The target is phosphate-binding protein PstS 2 from *Streptococcus agalactiae* serotype V.

Target sequence: CSNDSSSSSKGTINIVSREEGSGTRGAFIELFGIESKNKKGEKVDHTSDAATVTNSTSVMLTTVSKDPSAIGYSSLGSLNSSVKVLKIDGKNATVKDIKSGSYKISRPFNIVTKEGKEKEATKDFIDYILSKDGQAVVEKNGYIPLDNAKAYQAKVSSGKVVIAGSSSVTPVMEKIKEAYHKVNAKVDVEIQQSDSSTGITSAIDGSADIGMASRELDKTESSKGVKATVIATDGIAVVVNKKNKVNDLSTKQVKDIFTGKTTSWSDLSK

Parent nanobody, with both chains numbered sequentially as shown: QVQLVETGGGLVQPGGSLRLSCTASGFVSSLSSWTWYRQAPGKQRELVAVILGYGGYTNYTDSVRGRFTISRDNTKNMVYLQMNSLKPEDTAVYYCNVFLSESWGQGTQVTVSS

Co-folded model of the target and the binder:
Amino acid sequence: CSNDSSSSSKGTINIVSREEGSGTRGAFIELFGIESKNKKGEKVDHTSDAATVTNSTSVMLTTVSKDPSAIGYSSLGSLNSSVKVLKIDGKNATVKDIKSGSYKISRPFNIVTKEGKEKEATKDFIDYILSKDGQAVVEKNGYIPLDNAKAYQAKVSSGKVVIAGSSSVTPVMEKIKEAYHKVNAKVDVEIQQSDSSTGITSAIDGSADIGMASRELDKTESSKGVKATVIATDGIAVVVNKKNKVNDLSTKQVKDIFTGKTTSWSDLSK
Amino acid sequence: QVQLVETGGGLVQPGGSLRLSCTASGFVSSLSSWTWYRQAPGKQRELVAVILGYGGYTNYTDSVRGRFTISRDNTKNMVYLQMNSLKPEDTAVYYCNVFLSESWGQGTQVTVSS
């Protein structure tokens, strides 16, 4: 058998998606119209039942990197060189092109806390995240920062902050934690990676001081005494294996692939 | 299918102001970004302003920065462009766009002339 000229562009598409608690999945299906509302106003996820489900951003990237037939999606800021990033409608998935408005697939990164019940150390860390210095970390690490950030002024010199949630937010939160430690070393920050829904639930039930979500909170979540605060904007890239010959898909093609209407790579080249 | 309707254009003197509106028919995600473009006679359509999804990062082409403000109302499926300190070089047909839109609206003519 020859594998030297083989192309993943000929075979069955292996759709790789995320777990249901993933904020990246939630934003992806919303932005590409894979999610719809039924007559009761309830959100319905039309992701194909044939999709392989992964449970983190890193597992998504690893899965795509090892399967020439795979297509997936990922936080733009979390990408590495192991996968190929597709153009969407001829537009590059880069921070520059998101900022210019040419690449339109982006979502907020949120932190979630119990409103009015935040510990003093939690408030101090949040002040750092939102500060000029914290937002410089956001920008330096490939995300879009907030405007008009204020200077950080430390108000607390001890305590512990437990953070839980999104695997898409975790990388930048680790960098923010690292930078914060240099200016407030006596506050202990612990980050527990899971997914957006779990992070939100942890903030609601108090097992974490800060939940991380890579999507909006829905109304049932936001009605439970928590506050969401945007800390950055991130893109969502559509990724394929580096051996895949496809470089560009339309938004309709992405929708048709992930809903199972297009099942073969060869159907796209026609 | 999303259809877009731009309104609010008109004839205005240099230094004047206009507020453009764009309404989308059909479902538009609160996460979708909205973009204003413009096209002057004989020129390619150029980006003017963008507002990203929830949380609302905005950006502008350099020639309008500080004079134009983009905003959105997700409950009404609308985007706006407040244009202040208008100059003759702002004369163009202005178009909006939203993610998943496959077509353009008719646009709205802005003419800045004394």

The structures here are computer models, and every effect on binding is likewise a computed estimate, not a laboratory measurement.

In CDR2, one of the nanobody's three binding loops, Tyr54 rests against target residues Pro108, Glu216 and Val230. The first mutant carries a single substitution, tyrosine 54 to arginine. Does a positive charge beside Glu216 make up for the lost aromatic ring?

Result: Predicted affinity is essentially unchanged, so the parent sequence keeps Tyr54. Arg54 forms a salt bridge with Glu216 and still touches Pro108, but it no longer reaches Val230. A likely reading is that the gain in charge pairing and the loss of aromatic contact roughly cancel.

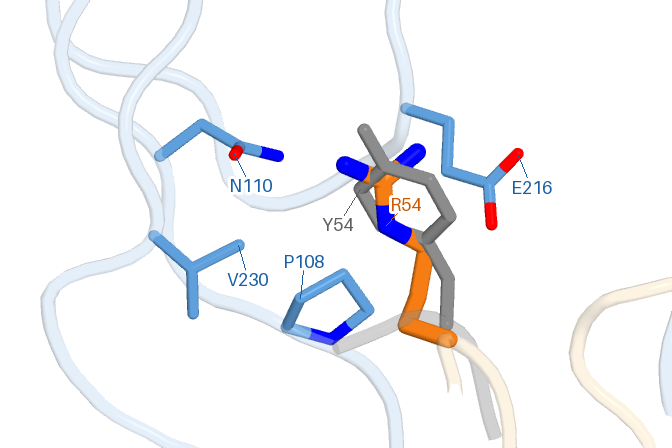
Tyrosine 54 to arginine, with the old side chain in gray, the new one in orange and target residues Pro108, Asn110, Glu216 and Val230 in blue. Dashes in these pictures mark polar contacts in a single prediction; only those that persist from model to model count as bonds in the text.

Leu100 lies in CDR3, where its greasy side chain meets the target's Phe32. The next mutant has the substitution leucine 100 to proline. What does the interface do with a smaller side chain here?

Result: This mutant is expected to be a stronger binder, and Pro100 is carried forward into the parent sequence. The contacts do not explain the gain: Pro100 loses Phe32 and makes only slight contact with the target's Leu31 and Thr251.

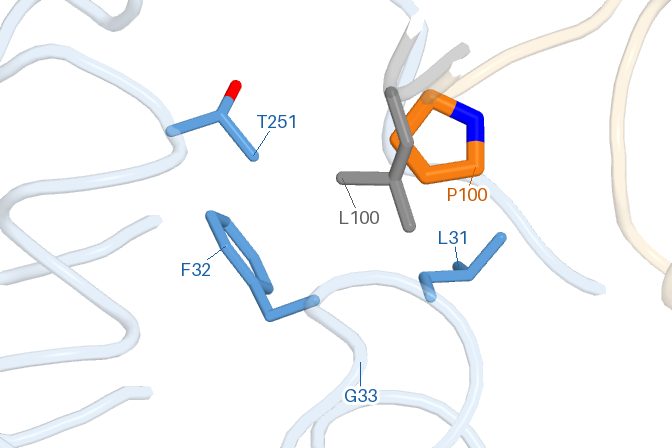
Leucine 100 to proline, shown with target residues Leu31, Phe32, Gly33 and Thr251.

Ser29, in CDR1, is a small polar residue that hydrogen-bonds to the target's Glu30 and sits against it. Would a larger side chain, introduced by the substitution serine 29 to histidine, use this acidic patch better?

Result: The substitution is computed to be unfavorable, and Ser29 stays. His29 touches both Glu30 and Glu35 of the target and hydrogen-bonds to the backbone of Glu35. The nanobody's Ser30 also gains hydrogen bonds to Glu30, while its Phe99 loses contact with the target's Leu31. Histidine's greater size may disturb the neighboring fit, though the contacts alone do not settle the matter.

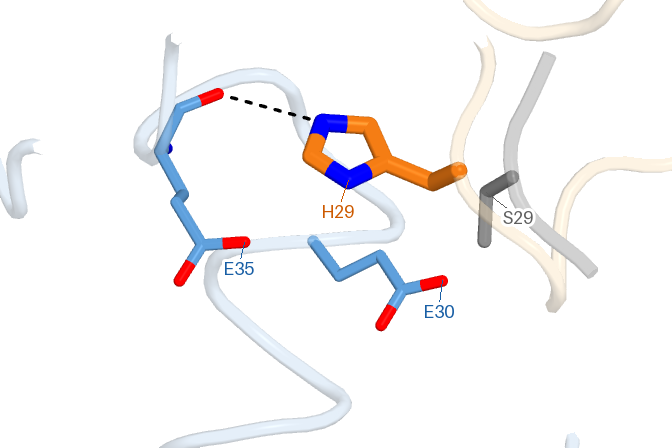
Serine 29 to histidine, shown with target residues Glu30 and Glu35.

Three CDR1 substitutions now arrive together: serine 29 to phenylalanine, leucine 31 to isoleucine and serine 32 to glycine. Ser29 bonds to the target's Glu30. Leu31 nestles among target residues Ala27, Glu30, Leu31, Arg107 and Pro108, and Ser32 lightly touches the target's Leu31. Can a more hydrophobic loop hold the same ground?

Result: The modelled interaction gets weaker, and none of the three is kept. Phe29 still touches Glu30 but without the hydrogen bond, Ile31 loses Arg107 and Pro108, and Gly32 has no lasting contact. Swapping a polar serine for a greasy ring beside an acidic residue is a plausible part of the problem, but the trial cannot divide the blame.

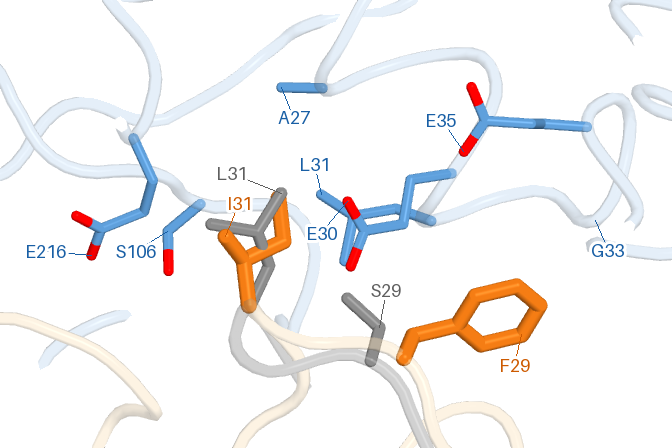
Leucine 31 to isoleucine and serine 29 to phenylalanine, shown with target residues Ala27, Glu30, Leu31, Gly33, Glu35, Ser106 and Glu216.

Val50, in CDR2, is a compact nonpolar residue resting on the target's Gly101. The substitution valine 50 to glutamine offers a longer side chain that can hydrogen-bond. Is that a good trade?

Result: Predicted affinity is much lower, so Val50 remains. Gln50 does hydrogen-bond to the backbone of Gly101 and still touches that residue. Elsewhere, however, the nanobody's Leu31 loses the target's Arg107, and its Asn59 moves its contact from Lys99 to Ser100. Perhaps this tight spot has little room for a larger, polar side chain, and one new hydrogen bond does not pay for it.

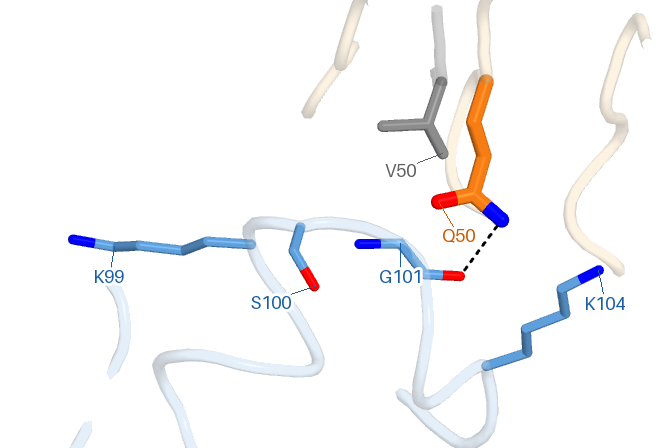
Valine 50 to glutamine, shown with target residues Lys99, Ser100, Gly101 and Lys104.

Gly55, also in CDR2, has no lasting contact with the target. The substitution glycine 55 to serine adds a small polar side chain. Does filling an apparently empty position help?

Result: This mutant is expected to be a weaker binder, and the glycine stays. Ser55 makes only a faint contact with the target's Thr233, while the nanobody's Leu31 loses Arg107. Even a small side chain may be more bulk than this position accepts.

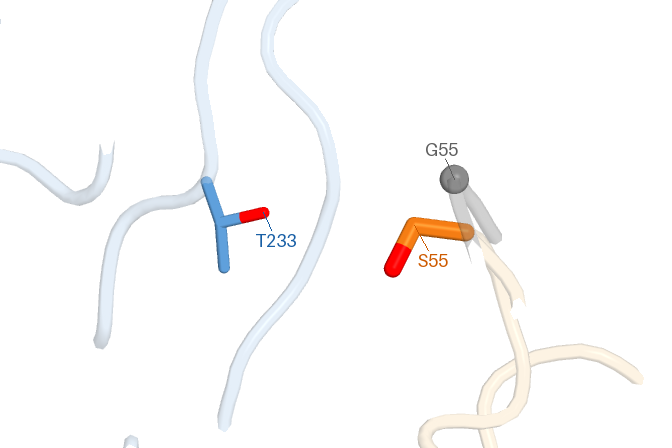
Glycine 55 to serine, shown with target residue Thr233.

Another CDR1 mutant combines serine 29 to methionine, leucine 31 to asparagine and serine 33 to aspartate. Ser29 and Leu31 hold the contacts already described in the parent sequence, and Ser33 just reaches the target's Lys104. How does the loop fare when its greasy residue turns polar and a negative charge appears near a lysine?

Result: The modelled interaction gets far weaker, and all three substitutions are dropped. The model gives no reliable placement for this mutant, so its new contacts cannot be read. Losing the hydrophobic Leu31 may contribute, but nothing here separates the three effects.

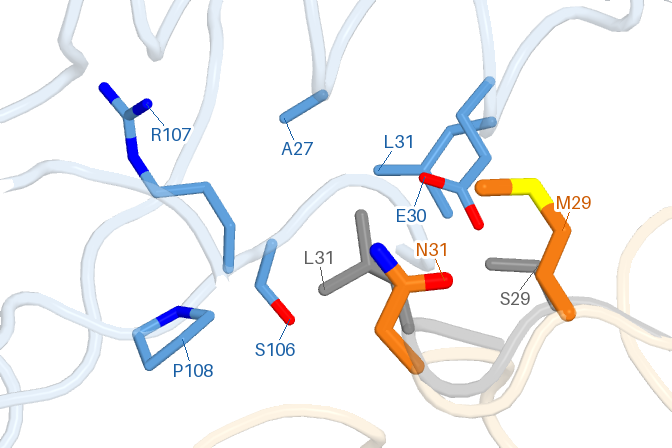
Leucine 31 to asparagine and serine 29 to methionine, with the mutant laid onto the earlier design's pose, near target residues Ala27, Glu30, Leu31, Ser106, Arg107 and Pro108.

Back at position 50, where Val50 touches the target's Gly101, the substitution is valine 50 to histidine. Does an aromatic but still polar ring suit the site?

Result: It is computed to be unfavorable, and Val50 is retained. His50 keeps the Gly101 contact, and other nanobody residues even gain some: Tyr37 hydrogen-bonds to Lys104, and Asn59 to the backbone of Ser100. As with glutamine, the likely difficulty is a side chain larger and more polar than valine.

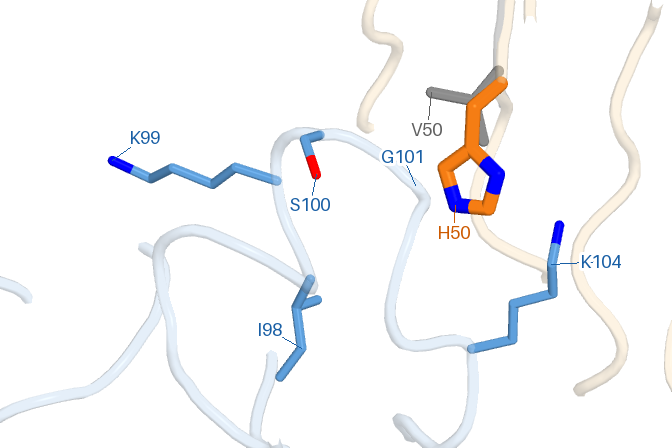
Valine 50 to histidine, shown with target residues Ile98, Lys99, Ser100, Gly101 and Lys104.

The next mutant spans all three loops: leucine 31 to isoleucine, tyrosine 54 to tryptophan and phenylalanine 99 to asparagine. Leu31 sits in its mostly greasy pocket, Tyr54 touches Pro108 and Glu216, and Phe99 in CDR3 covers target residues Leu31, Lys104, Ile105 and Thr251. What comes of changing all three at once?

Result: Predicted affinity is higher, and all three substitutions join the parent sequence. The nanobody settles differently on the target. Trp54 reaches Ser106, Arg107, Pro108, Glu216 and Val230 and hydrogen-bonds to Glu216. Asn99 touches Lys104 and hydrogen-bonds to the backbone of Gly101, while Ile31 has no lasting contact. Ser30 and Ser32 gain hydrogen bonds to Glu30 and to the backbone of Lys104, though Asn59 loses Lys99. Tryptophan's larger aromatic surface probably helps, but the credit belongs to the set.

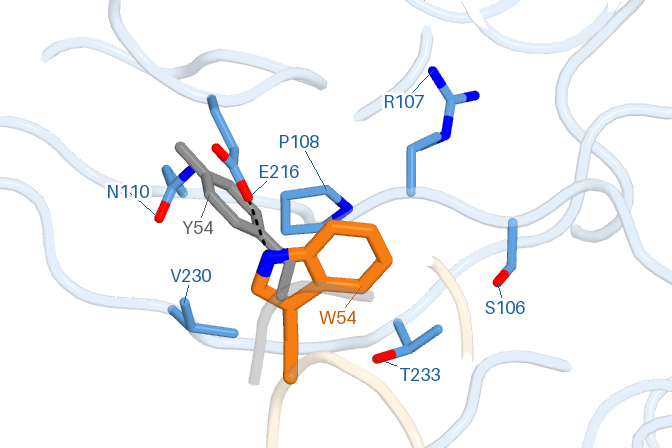
Tyrosine 54 to tryptophan, shown with target residues Ser106, Arg107, Pro108, Asn110, Glu216, Val230 and Thr233.

In this new parent sequence, Ile31 makes no lasting contact. The substitution isoleucine 31 to leucine restores the earlier residue by itself. Does the old side chain still belong?

Result: The modelled interaction gets far weaker, so Ile31 stays. Leu31 regains target residues Ala27, Glu30, Leu31 and Glu216, yet the binding pose shifts again. The nanobody's Ser30 loses its backbone hydrogen bond to Glu30, Ser32 loses its bond to the backbone of Lys104, and Leu52 loses Ile98. The recovered greasy contact may cost more in polar contacts than it returns.

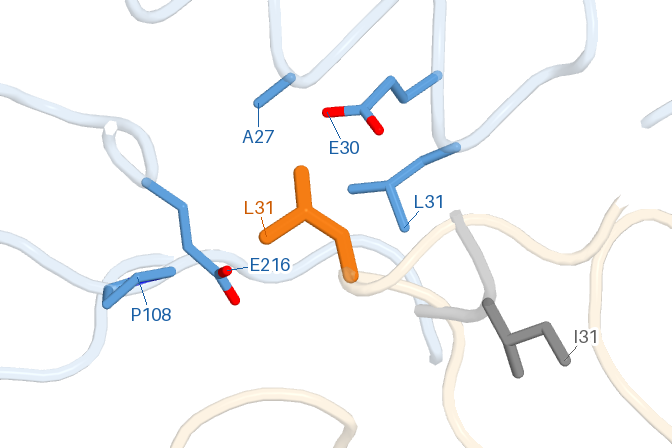
Isoleucine 31 to leucine, with the old binder laid onto the new pose, near target residues Ala27, Glu30, Leu31, Pro108 and Glu216.

Gly55 now lies close to the target's Leu146, though only just in contact. With the pose changed, does the substitution glycine 55 to serine deserve a second look?

Result: Predicted affinity is much lower, and Gly55 remains. Ser55 grazes Ile144, Pro145, Leu146, Asp147 and Thr233, while in CDR1 Ser29 loses its contact with Glu30 and Ser30 loses its backbone hydrogen bond to the same residue. Added bulk in a close-fitting place is again the likely cause.

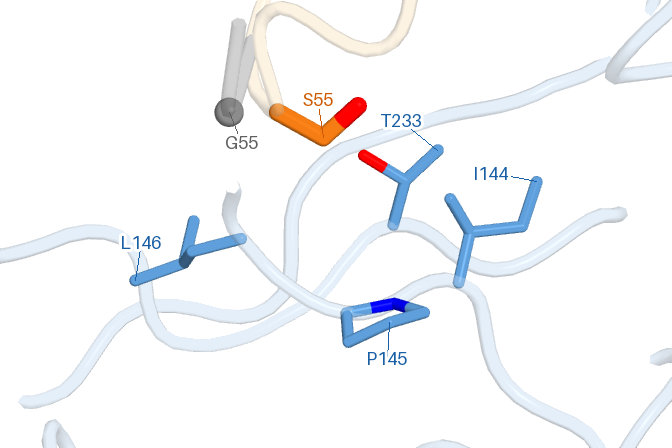
Glycine 55 to serine in the newer parent sequence, shown with target residues Ile144, Pro145, Leu146 and Thr233.

Asn99 hydrogen-bonds to the backbone of the target's Gly101 and touches Lys104. The substitution asparagine 99 to phenylalanine brings back the original aromatic residue. Which suits the present pose?

Result: The phenylalanine mutant is expected to be a much weaker binder, and Asn99 is kept. Phe99 touches target residues Leu31, Lys104 and Ile105, but it cannot replace the side-chain hydrogen bond to Gly101, which may be the main loss. The nanobody's Pro100 and Glu102 also let go of Lys104, the latter giving up a salt bridge.

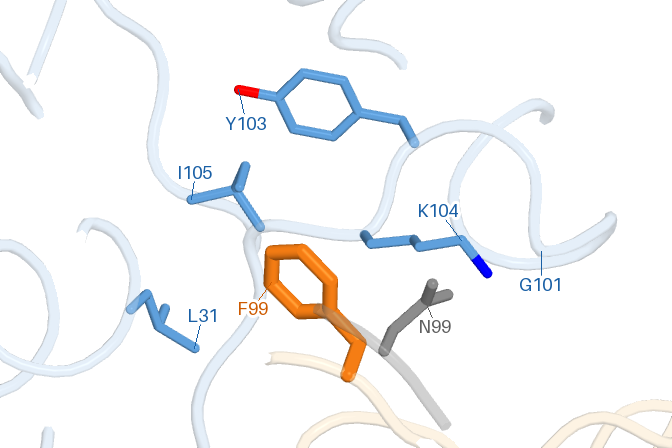
Asparagine 99 to phenylalanine, shown with target residues Leu31, Gly101, Tyr103, Lys104 and Ile105.

Val28, in CDR1, has no lasting contact with the target. The substitution valine 28 to leucine makes it slightly larger but no less greasy. Can that extra size find a partner?

Result: Predicted affinity is about the same, and Val28 stays. Leu28 finds no lasting contact either, which fits the flat outcome. The salt bridge between the nanobody's Glu102 and the target's Lys104 disappears from the model without a visible penalty.

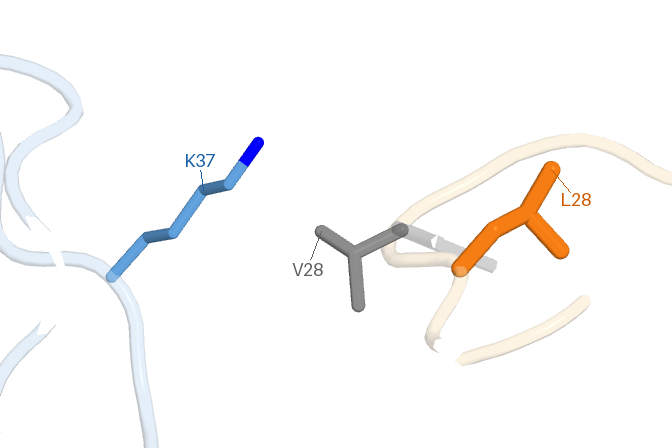
Valine 28 to leucine, shown with target residue Lys37.

Ser32, in CDR1, hydrogen-bonds to the backbone of the target's Lys104 and rests on Ser106. The substitution serine 32 to threonine keeps the hydroxyl group and adds a methyl. Is that small addition welcome?

Result: It is computed to be favorable, and Thr32 enters the parent sequence. Thr32 keeps the hydrogen bond to the Lys104 backbone and gains contact with the target's Leu31, although it leaves Ser106 and the nanobody's Val50 loses Gly101. The likely benefit is a little nonpolar surface at no cost in polarity.

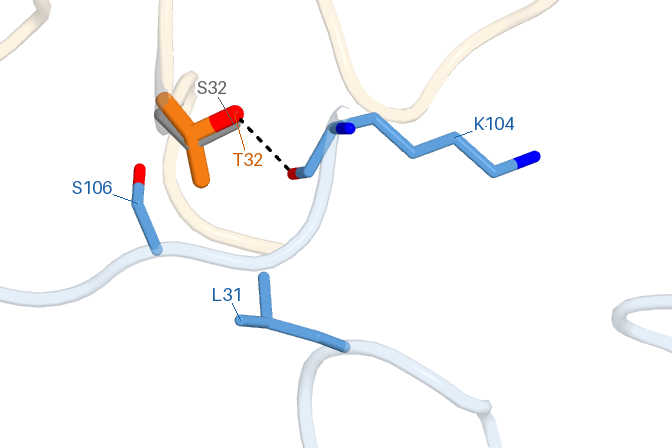
Serine 32 to threonine, shown with target residues Leu31, Lys104 and Ser106.

The best design overall is this last mutant, which joins Ile31, Thr32, Trp54, Asn99 and Pro100 and is predicted to bind far more strongly than the starting nanobody.

Final sequence: QVQLVETGGGLVQPGGSLRLSCTASGFVSSITSWTWYRQAPGKQRELVAVILGWGGYTNYTDSVRGRFTISRDNTKNMVYLQMNSLKPEDTAVYYCNVNPSESWGQGTQVTVSS

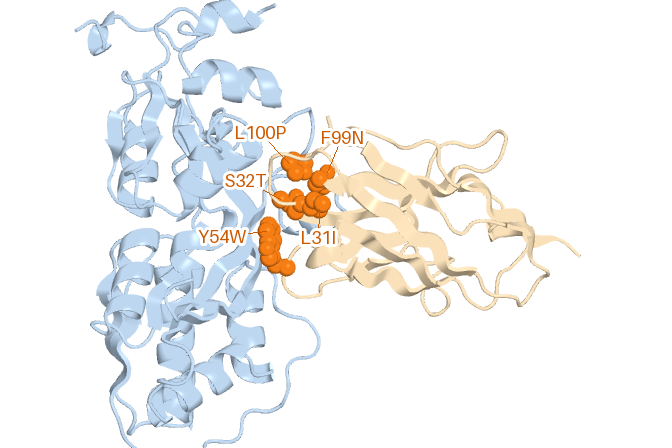
The whole final complex, with the target in pale blue, the binder in pale orange and the side chains that differ from the start as orange spheres.

What does this target want from a binder? In CDR1, the predictions favor small polar residues facing Glu30 and Lys104. Ser29 outperforms histidine, and the mixed mutants with phenylalanine or methionine there also do worse. Ser30, never varied, bonds to Glu30 and Glu216, and threonine is the best choice tried at position 32. Isoleucine is favored at position 31 in the final pose, even though leucine touches more.

In CDR2, position 50 calls for a compact nonpolar side chain, since glutamine and histidine both lose. Position 54 appears to suit a broad aromatic that reaches Pro108 and Val230 and bonds to Glu216, although tryptophan was never tested apart from its companions. Position 55 should remain glycine, as serine fails in both poses.

In CDR3, position 99 favors a polar side chain that can bond to the Gly101 backbone, at least in the final pose. Proline is preferred to leucine at position 100 for reasons the contacts do not reveal. Above all, the predictions advise against bulk at tight positions, and against judging a substitution by the number of contacts it adds.